Designing a helical minibinder against a HicB family antitoxin

The target, a bacterial HicB family antitoxin from a type II toxin-antitoxin system, presents a chemically mixed site. Its strands and loops place nonpolar surface beside backbone groups that can form hydrogen bonds, with histidines and acidic side chains nearby. A binder has to cover this surface while compensating for the water it strips from the polar groups.

The target sequence is: MRRYVGLIHKETESDCGVSFPDFPGVITAGATISETRAVAKQALASHVAGIMEDGETIPGPSPLDQVQAKSDHSALTTILVPLQPIL

The starting minibinder has 68 residues: SRDARIARDAVRSVLEVLERKPKLSREEKREFARELLRILADYLEHPEEISLEDVYSAVWEVFMRIIR

The two are predicted to dock like this:
């Protein structure tokens, strides 16, 4: 099962945002870390299913070290999000 | 184009987050949505003047304000 890096973005009183370096069009958020993991997993699966339905290929997962070296100014932590099949 | 699809997907993703934000009033949501749609519209109208990186940075800044 492939796992993609999710970048968690949170300020003191904010919701938890998540972005995917391998999928620039996937941005989501949840009220807690736990909720954010769940919505990120769903958002990734739905987005990838749409890409595959369109007949396009998906990128391989970027290594965590490489993502961290390129990390922008806003990411506070990383999570690994499994790509679940939606077939 | 691929860049236009990425720009559309990023804006759509943030609009979906905005819809789910219970603490924002209807007026606040409308103002954020207008900002996001303007970013996308400007890019699609002038892709030679606005880079995808500029679009992403602008969308990201609005997103961070939404979740604050």
């Amino acid at each position: 099962m492939r796992r993609y890096v999710g970048l968690i973005h949170k300020e003191t009183e904010s919701d938890c945002g998540v972005s995917f370096p391998d999928f620039p069009g996937v941005i989501t958020a949840g009220a807690t870390i736990s909720e954010t993991r769940a919505v990120a997993k769903q958002a990734l699966a739905s987005h990838v299913a749409g890409i595959m339905e369109d007949g396009e290929t998906i990128p391989g997962p970027s290594p965590l070290d490489q993502v961290q070296a390129k990390s922008d100014h806003s990411a506070l932590t990383t999570i690994l999000v499994p790509l679940q099949p939606i077939l | 184009s691929r860049d236009a699809r990425i720009a559309r997907d990023a804006v759509r993703s943030v609009l979906e987050v905005l819809e789910r934000k219970p603490k924002l009033s209807r007026e606040e949501k409308r103002e954020f949505a207008r900002e996001l749609l303007r970013i996308l519209a400007d890019y699609l109208e002038h892709p030679e003047e606005i880079s995808l990186e500029d679009v992403y940075s602008a969308v990201w800044e609005v997103f961070m304000r939404i979740i604050r």

All structures and outcomes here are computed rather than measured, so every effect on binding is a prediction. The binder meets the target mainly through helices 1 and 3. Each new design is made from, and compared with, the best one so far, called the working design.

Design 1 puts isoleucine in place of Val14 and lysine in place of Ile67. Val14, in helix 1, rests against target Ile27, while Ile67, in helix 3, lies against target Asp15 and shares a backbone hydrogen bond with it. The predicted effect is strongly negative. No reliable bound arrangement emerges, so there are no new contacts to read. Extra bulk at 14 or a charge at 67 could be responsible.

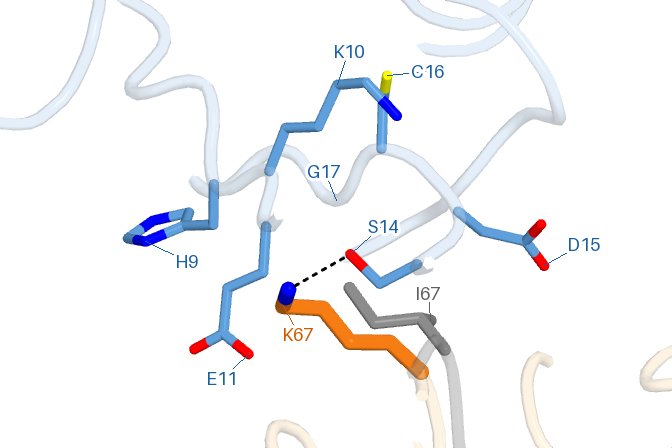
Lysine (orange) in place of binder Ile67 (gray), with target residues in blue, including Ser14, Asp15 and Gly17. These views use one predicted model apiece and draw its polar contacts as dashes; some don't hold up in repeat predictions, and the text doesn't count them.

Design 2 has valine in place of Ser13, a helix 1 residue that hydrogen bonds to the backbone of target Gly25 and touches target Ile27. This replacement has a large negative predicted effect. The binder can no longer be placed with confidence. Valine is branched and has no hydroxyl, which suggests that this spot needs a small polar group to satisfy the target backbone.

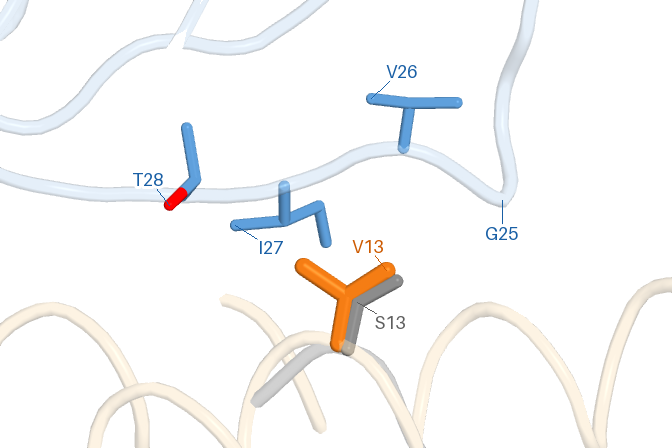
Valine in place of binder Ser13, superimposed on the earlier design's pose beside target Gly25, Val26, Ile27 and Thr28.

Design 3 combines glutamate in place of Asp9, tyrosine in place of Arg20 and lysine in place of Tyr56. In helix 1, Asp9 touches target Gly25 and His47, and Arg20 hydrogen bonds to target Thr28 and the Ala29 backbone. Tyr56, in helix 3, meets target Ile27. The predicted effect is negative. Glu9 keeps the same partners, Tyr20 finds no lasting contact, and Lys56 lies against target Pro24. The lost arginine hydrogen bonds are a plausible cause, though not an isolated one.

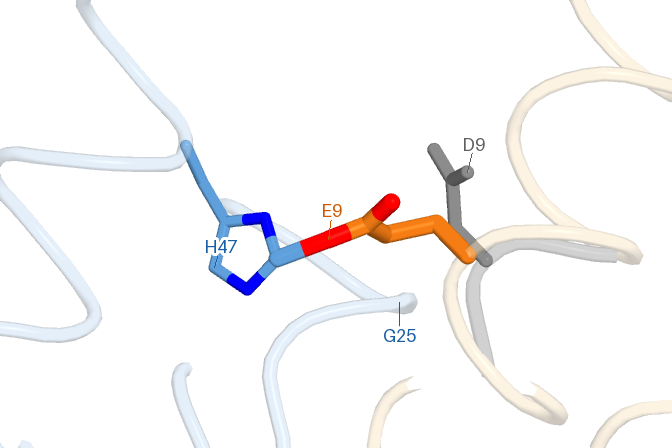
Glutamate in place of binder Asp9, with target Gly25 and His47.

Design 4 carries glycine in place of Ala10, isoleucine in place of Lys21 and glutamine in place of Arg68. Ala10, in helix 1, grazes target Pro24, Gly25 and Ile27. The loop residue Lys21 forms a salt bridge with target Asp15, and the terminal Arg68 brushes target Glu11, Glu13 and Ser14. Together their predicted effect is strongly negative, and no dependable complex is modeled. Glycine may loosen the helix, and removing two positive charges may weaken attraction to the acidic target loop.

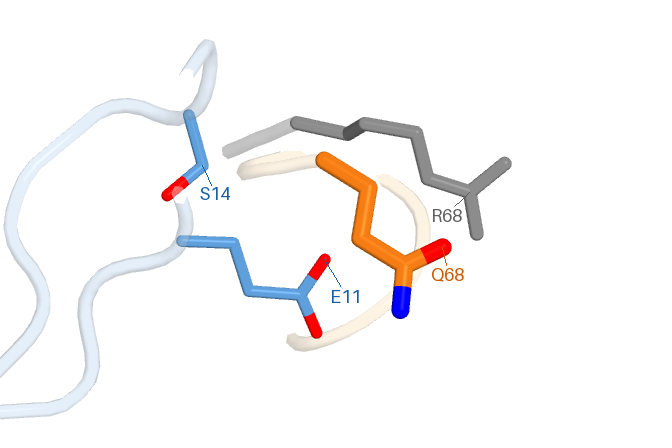
Glutamine in place of binder Arg68, with target Glu11 and Ser14.

Design 5 puts tyrosine in place of the lightly engaged Ala10 and tryptophan in place of Met64, which reaches target His9 and Glu11 from helix 3. The predicted effect is about neutral, and the starting sequence remains the working design. Tyr10 settles against target Gly25 and Ile27, and Trp64 adds target Lys10 to its position's partners. However, binder Ile6, Val14 and Trp60 lose contact with target Pro24, Ile27 and Ser19, respectively, so gains and losses may cancel.

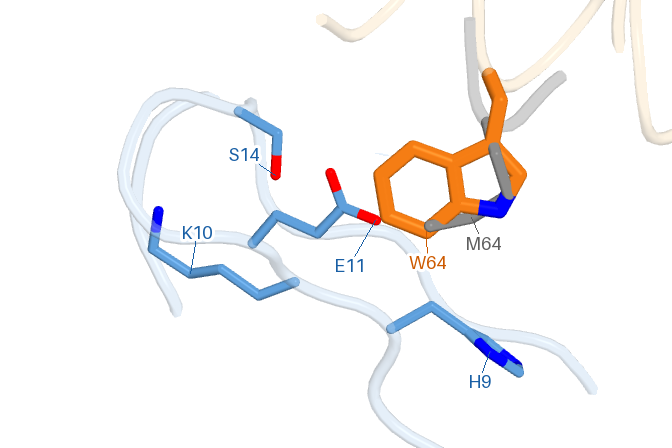
Tryptophan in place of binder Met64, with target His9, Lys10, Glu11 and Ser14.

Design 6 has phenylalanine in place of Arg20, threonine in place of Tyr56 and tyrosine in place of Trp60. Arg20 bonds to target Thr28 and Ala29, Tyr56 touches target Ile27, and Trp60, in helix 3, spans target His9, Ser19 and Ile27. The predicted effect comes out negative. Phe20 has no stable partner, Thr56 meets target Pro24, and Tyr60 retains only target His9, now with a hydrogen bond. Binder Asp9 also leaves target Gly25. The new bond apparently cannot repay the lost coverage and arginine bonds.

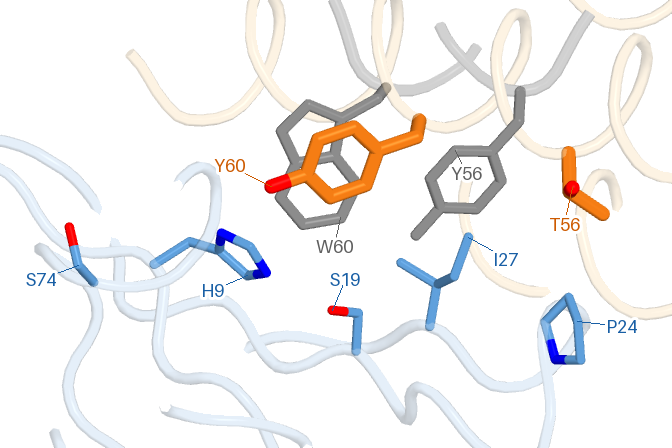
Tyrosine in place of binder Trp60 and threonine in place of Tyr56, with target His9, Ser19, Pro24 and Ile27.

Design 7 puts glutamate in place of Arg30, a helix 2 residue with no persistent target contact. The predicted effect is positive, and Glu30 enters the working design. It has no regular target partner either, so contacts do not explain the gain. The charge reversal might act through the binder's own fold or its overall electrostatics.

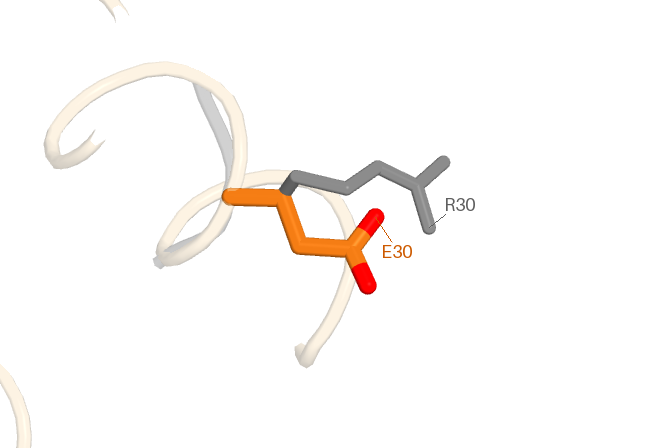
Glutamate in place of binder Arg30, with no target residue near enough to draw.

Design 8 pairs methionine in place of Tyr56 with tryptophan in place of Met64. In the working design, Tyr56 lies against target Pro24 and Ile27, and Met64 against target His9 and Glu11. The pair has a positive predicted effect, and both are carried forward. Met56 only skims its two neighbors, Trp64 covers target His9, Lys10 and Glu11, and binder Ala10 gains a backbone hydrogen bond with target Gly25. The broad indole ring may suit this stretch, but it was also present in the neutral design 5, so the accompanying replacement seems to matter.

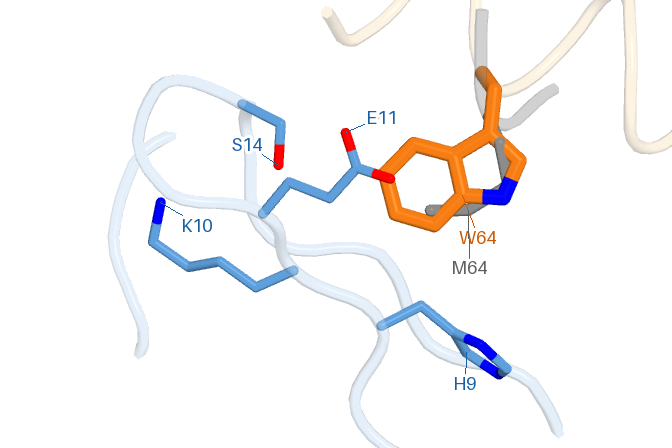
Tryptophan in place of binder Met64, beside target His9, Lys10 and Glu11.

Design 9 has histidine in place of Arg5 and glutamine in place of Ala10. Arg5, early in helix 1, forms salt bridges with target Asp54 and Glu56, and Ala10 has its backbone bond to target Gly25. Here the predicted effect is negative. His5 only grazes target Asp54, while Gln10 keeps the backbone bond and leans on target Gly25 and Ile27. Binder Asp9 gains a hydrogen bond to target His47 and Met56 closes on target Pro24, but Trp60 loses target Ser19. Added bulk at 10 may disturb the neighboring fit, although a cost from histidine cannot be excluded.

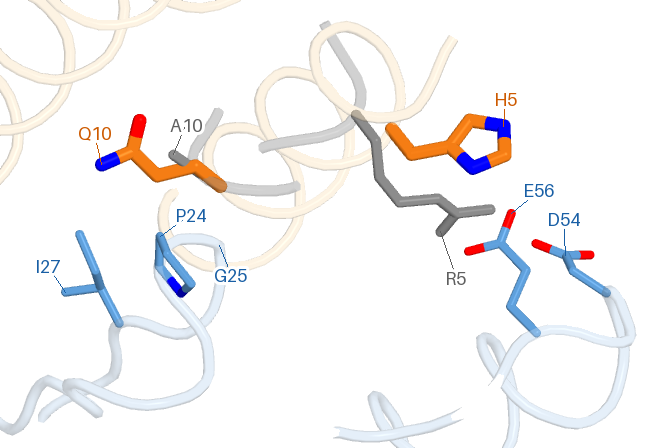
Histidine in place of binder Arg5 and glutamine in place of Ala10, with target Gly25, Ile27, Asp54 and Glu56.

Design 10 puts phenylalanine in place of Ile67, which touches target Asp15 and bonds to its backbone. The result is a negative predicted effect. Phe67 keeps both interactions and also reaches target Ala29. Meanwhile binder Arg20 and Phe63 lose their hold on target Thr28, and Trp64 loses target Lys10. The ring probably makes room for itself at its neighbors' expense.

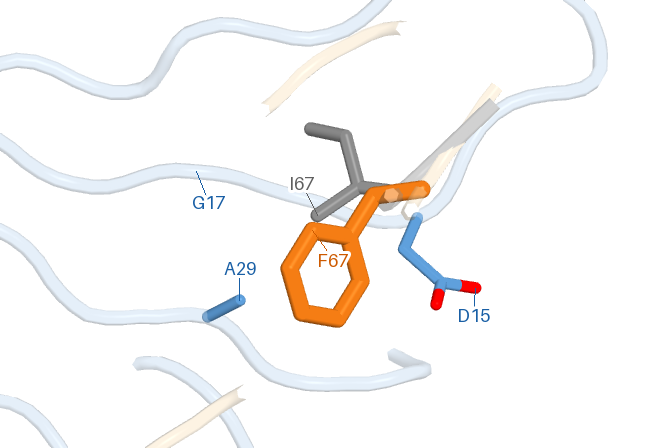
Phenylalanine in place of binder Ile67, with target Asp15, Gly17 and Ala29.

Design 11 combines asparagine in place of Asp9, alanine in place of Val14 and glutamine in place of Ile67. Asp9 contacts target Gly25 and His47, Val14 meets target Ile27, and Ile67 holds target Asp15. The predicted effect is sharply negative, and the binder's placement becomes uncertain. Losing nonpolar surface from both contacting helices is a reasonable explanation, but the replacements cannot be judged separately.

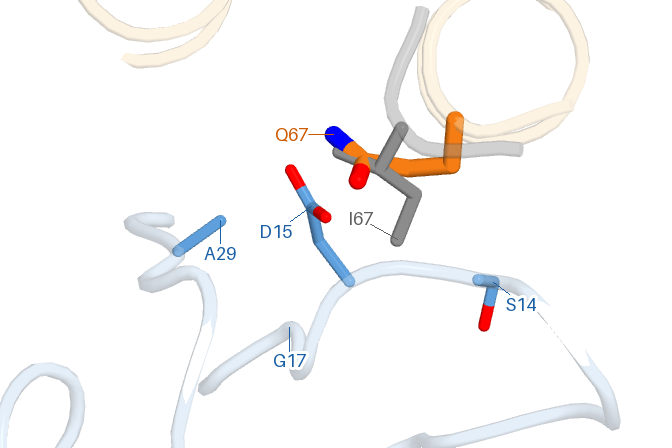
Glutamine in place of binder Ile67, with target Ser14, Asp15, Gly17 and Ala29.

Design 12 has methionine in place of Ala10, the backbone partner of target Gly25, and lysine in place of Trp64, which covers target His9, Lys10 and Glu11. Their predicted effect is negative. Met10 touches target Gly25 and Ile27 without the backbone bond, and Lys64 makes no lasting contact. Binder Met56 gains target Pro24, but binder Ile6 and Asp9 lose their contacts. A long side chain at 10 may lift helix 1, and lysine seems a poor substitute for the ring despite the nearby acid.

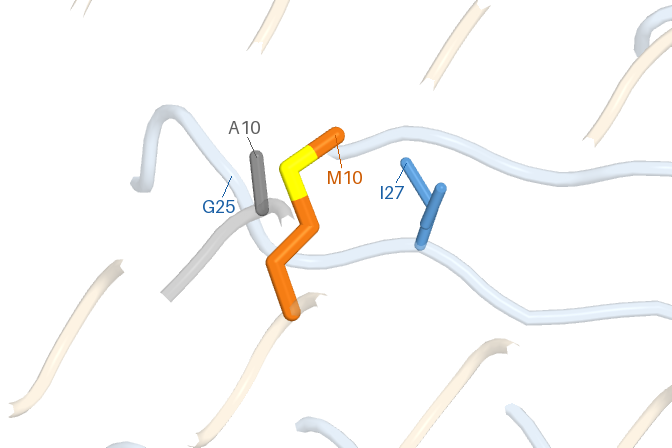
Methionine in place of binder Ala10, with target Gly25 and Ile27.

Design 13 puts tyrosine in place of Phe63, whose ring extends from helix 3 onto target Gly17, Ile27, Thr28 and Ala29. The predicted effect is negative and large. Tyr63 hydrogen bonds to the backbone of target Val18 and Thr28 but gives up the ring's packing. Binder Asp9 gains a bond to target His47, and Trp64 loses target Lys10. Accommodating the hydroxyl likely pushes the ring out of a snug seat.

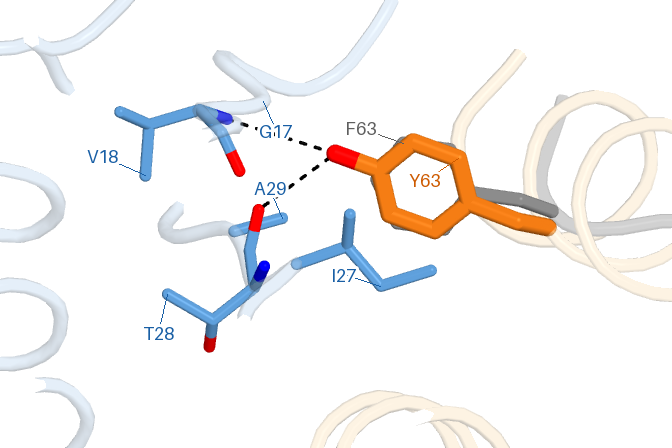
Tyrosine in place of binder Phe63, with target Gly17, Val18, Ile27, Thr28 and Ala29.

Design 14 carries arginine in place of Ala4, lysine in place of Arg5 and leucine in place of Phe32. Ala4 in helix 1 and Phe32 in helix 2 have no regular target partners, while Arg5 pairs with target Asp54 and Glu56. The predicted effect is positive, and all three join the working design. Arg4 and Leu32 remain unengaged, and Lys5 only brushes target His47, Ile51 and Glu56. Contacts do not account for the gain, though the salt bridges appear dispensable in this setting.

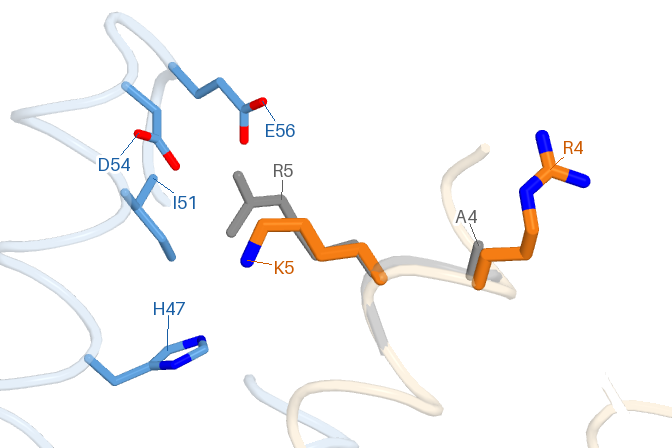
Lysine in place of binder Arg5 and arginine in place of Ala4, with target His47, Ile51, Asp54 and Glu56.

Design 15 restores two starting residues, with arginine in place of the lightly engaged Lys5 and methionine in place of Trp64, which lies along target His9, Lys10 and Glu11. A strongly negative predicted effect follows. Arg5 regains a salt bridge with target Glu56 and binder Met56 meets target Pro24, but Met64 keeps only target Glu11. Loss of the indole's coverage is a likely contributor, consistent with design 12, although neither design isolates it.

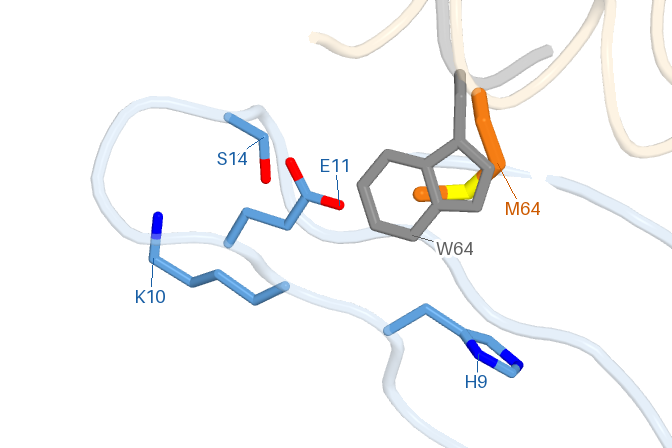
Methionine in place of binder Trp64, with target His9, Lys10, Glu11 and Ser14.

Design 16 has valine in place of Ser13 and tyrosine in place of Arg68. Ser13 now bonds to the backbone of target Gly25 and Ile27, and Arg68 forms a salt bridge with target Glu11. The predicted effect is strongly negative. The binder shifts, with Val13 against target Ile27 and Thr28, and Tyr68 against target His9 and Glu11. Binder Arg2 picks up target Gly50, Ile51 and Asp54, while binder Ile6 and Asp9 lose their contacts. Given design 2, the missing serine hydroxyl is the leading suspect.

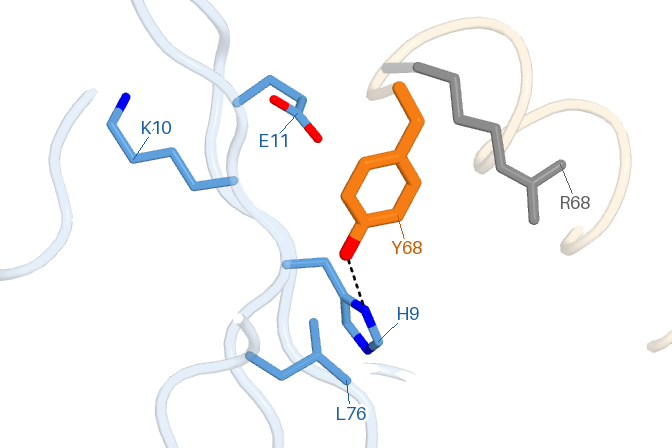
Tyrosine in place of binder Arg68, with the earlier binder superimposed on the new pose near target His9, Lys10, Glu11 and Leu76.

Design 17 puts leucine in place of Arg20 and tyrosine in place of Phe63. Arg20 hydrogen bonds to target Thr28 and Ala29, and Phe63 covers both along with target Gly17 and Ile27. The predicted effect is again strongly negative. Leu20 has no stable partner, and Tyr63 bonds to the backbone of target Val18 and Thr28 while resting only on Ile27. Binder Ala10, Val14 and Trp64 lose their links to target Gly25, Ile27 and Lys10, respectively. Design 13 suggests that tyrosine alone could explain much of this.

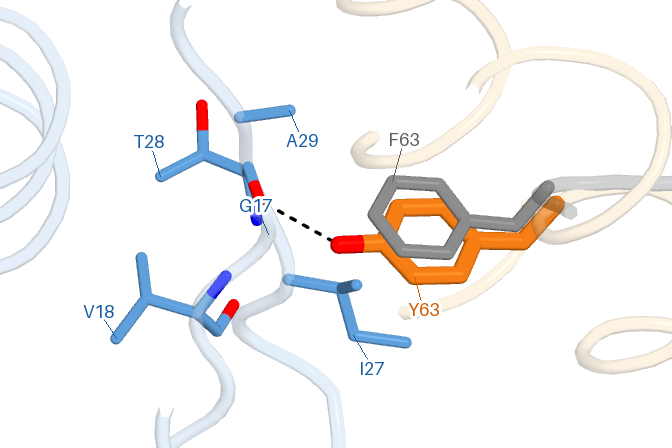
Tyrosine in place of binder Phe63, among target Gly17, Val18, Ile27, Thr28 and Ala29.

The best overall is design 14, which has a confidently modeled interface and a large positive predicted effect relative to the start. It carries the replacements Arg4, Lys5, Glu30, Leu32, Met56 and Trp64.

Its sequence is: SRDRKIARDAVRSVLEVLERKPKLSREEKEELARELLRILADYLEHPEEISLEDVMSAVWEVFWRIIR

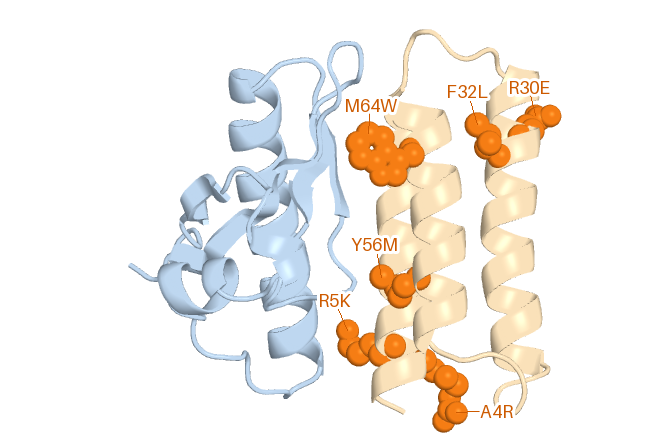
The whole final complex, with the target pale blue, the binder pale orange and side chains that differ from the start as orange spheres.

The predictions favor a binder that surrounds target Ile27 with closely fitted nonpolar groups while bonding to the nearby backbone. In helix 1, that means a small hydroxyl-bearing serine at 13, valines at 14 and 17, and probably alanine at 10 and a hydrogen-bonding arginine at 20, with Ile6 and Asp9 extending the contact. In helix 3, they favor an unsubstituted phenyl ring at 63, broad tryptophans at 60 and 64, and isoleucine at 67. Binder Lys21 and Arg68 supply positive charges for target Asp15 and Glu11.

The clearest things to avoid are valine at 13, tyrosine at 63 and phenylalanine at 67, each unfavorable as a single replacement. The other interface preferences rest on combined replacements or on modeled contacts alone. The predictions tend to disfavor new contacts that displace existing ones, and they can favor changes away from the interface, such as glutamate at binder position 30.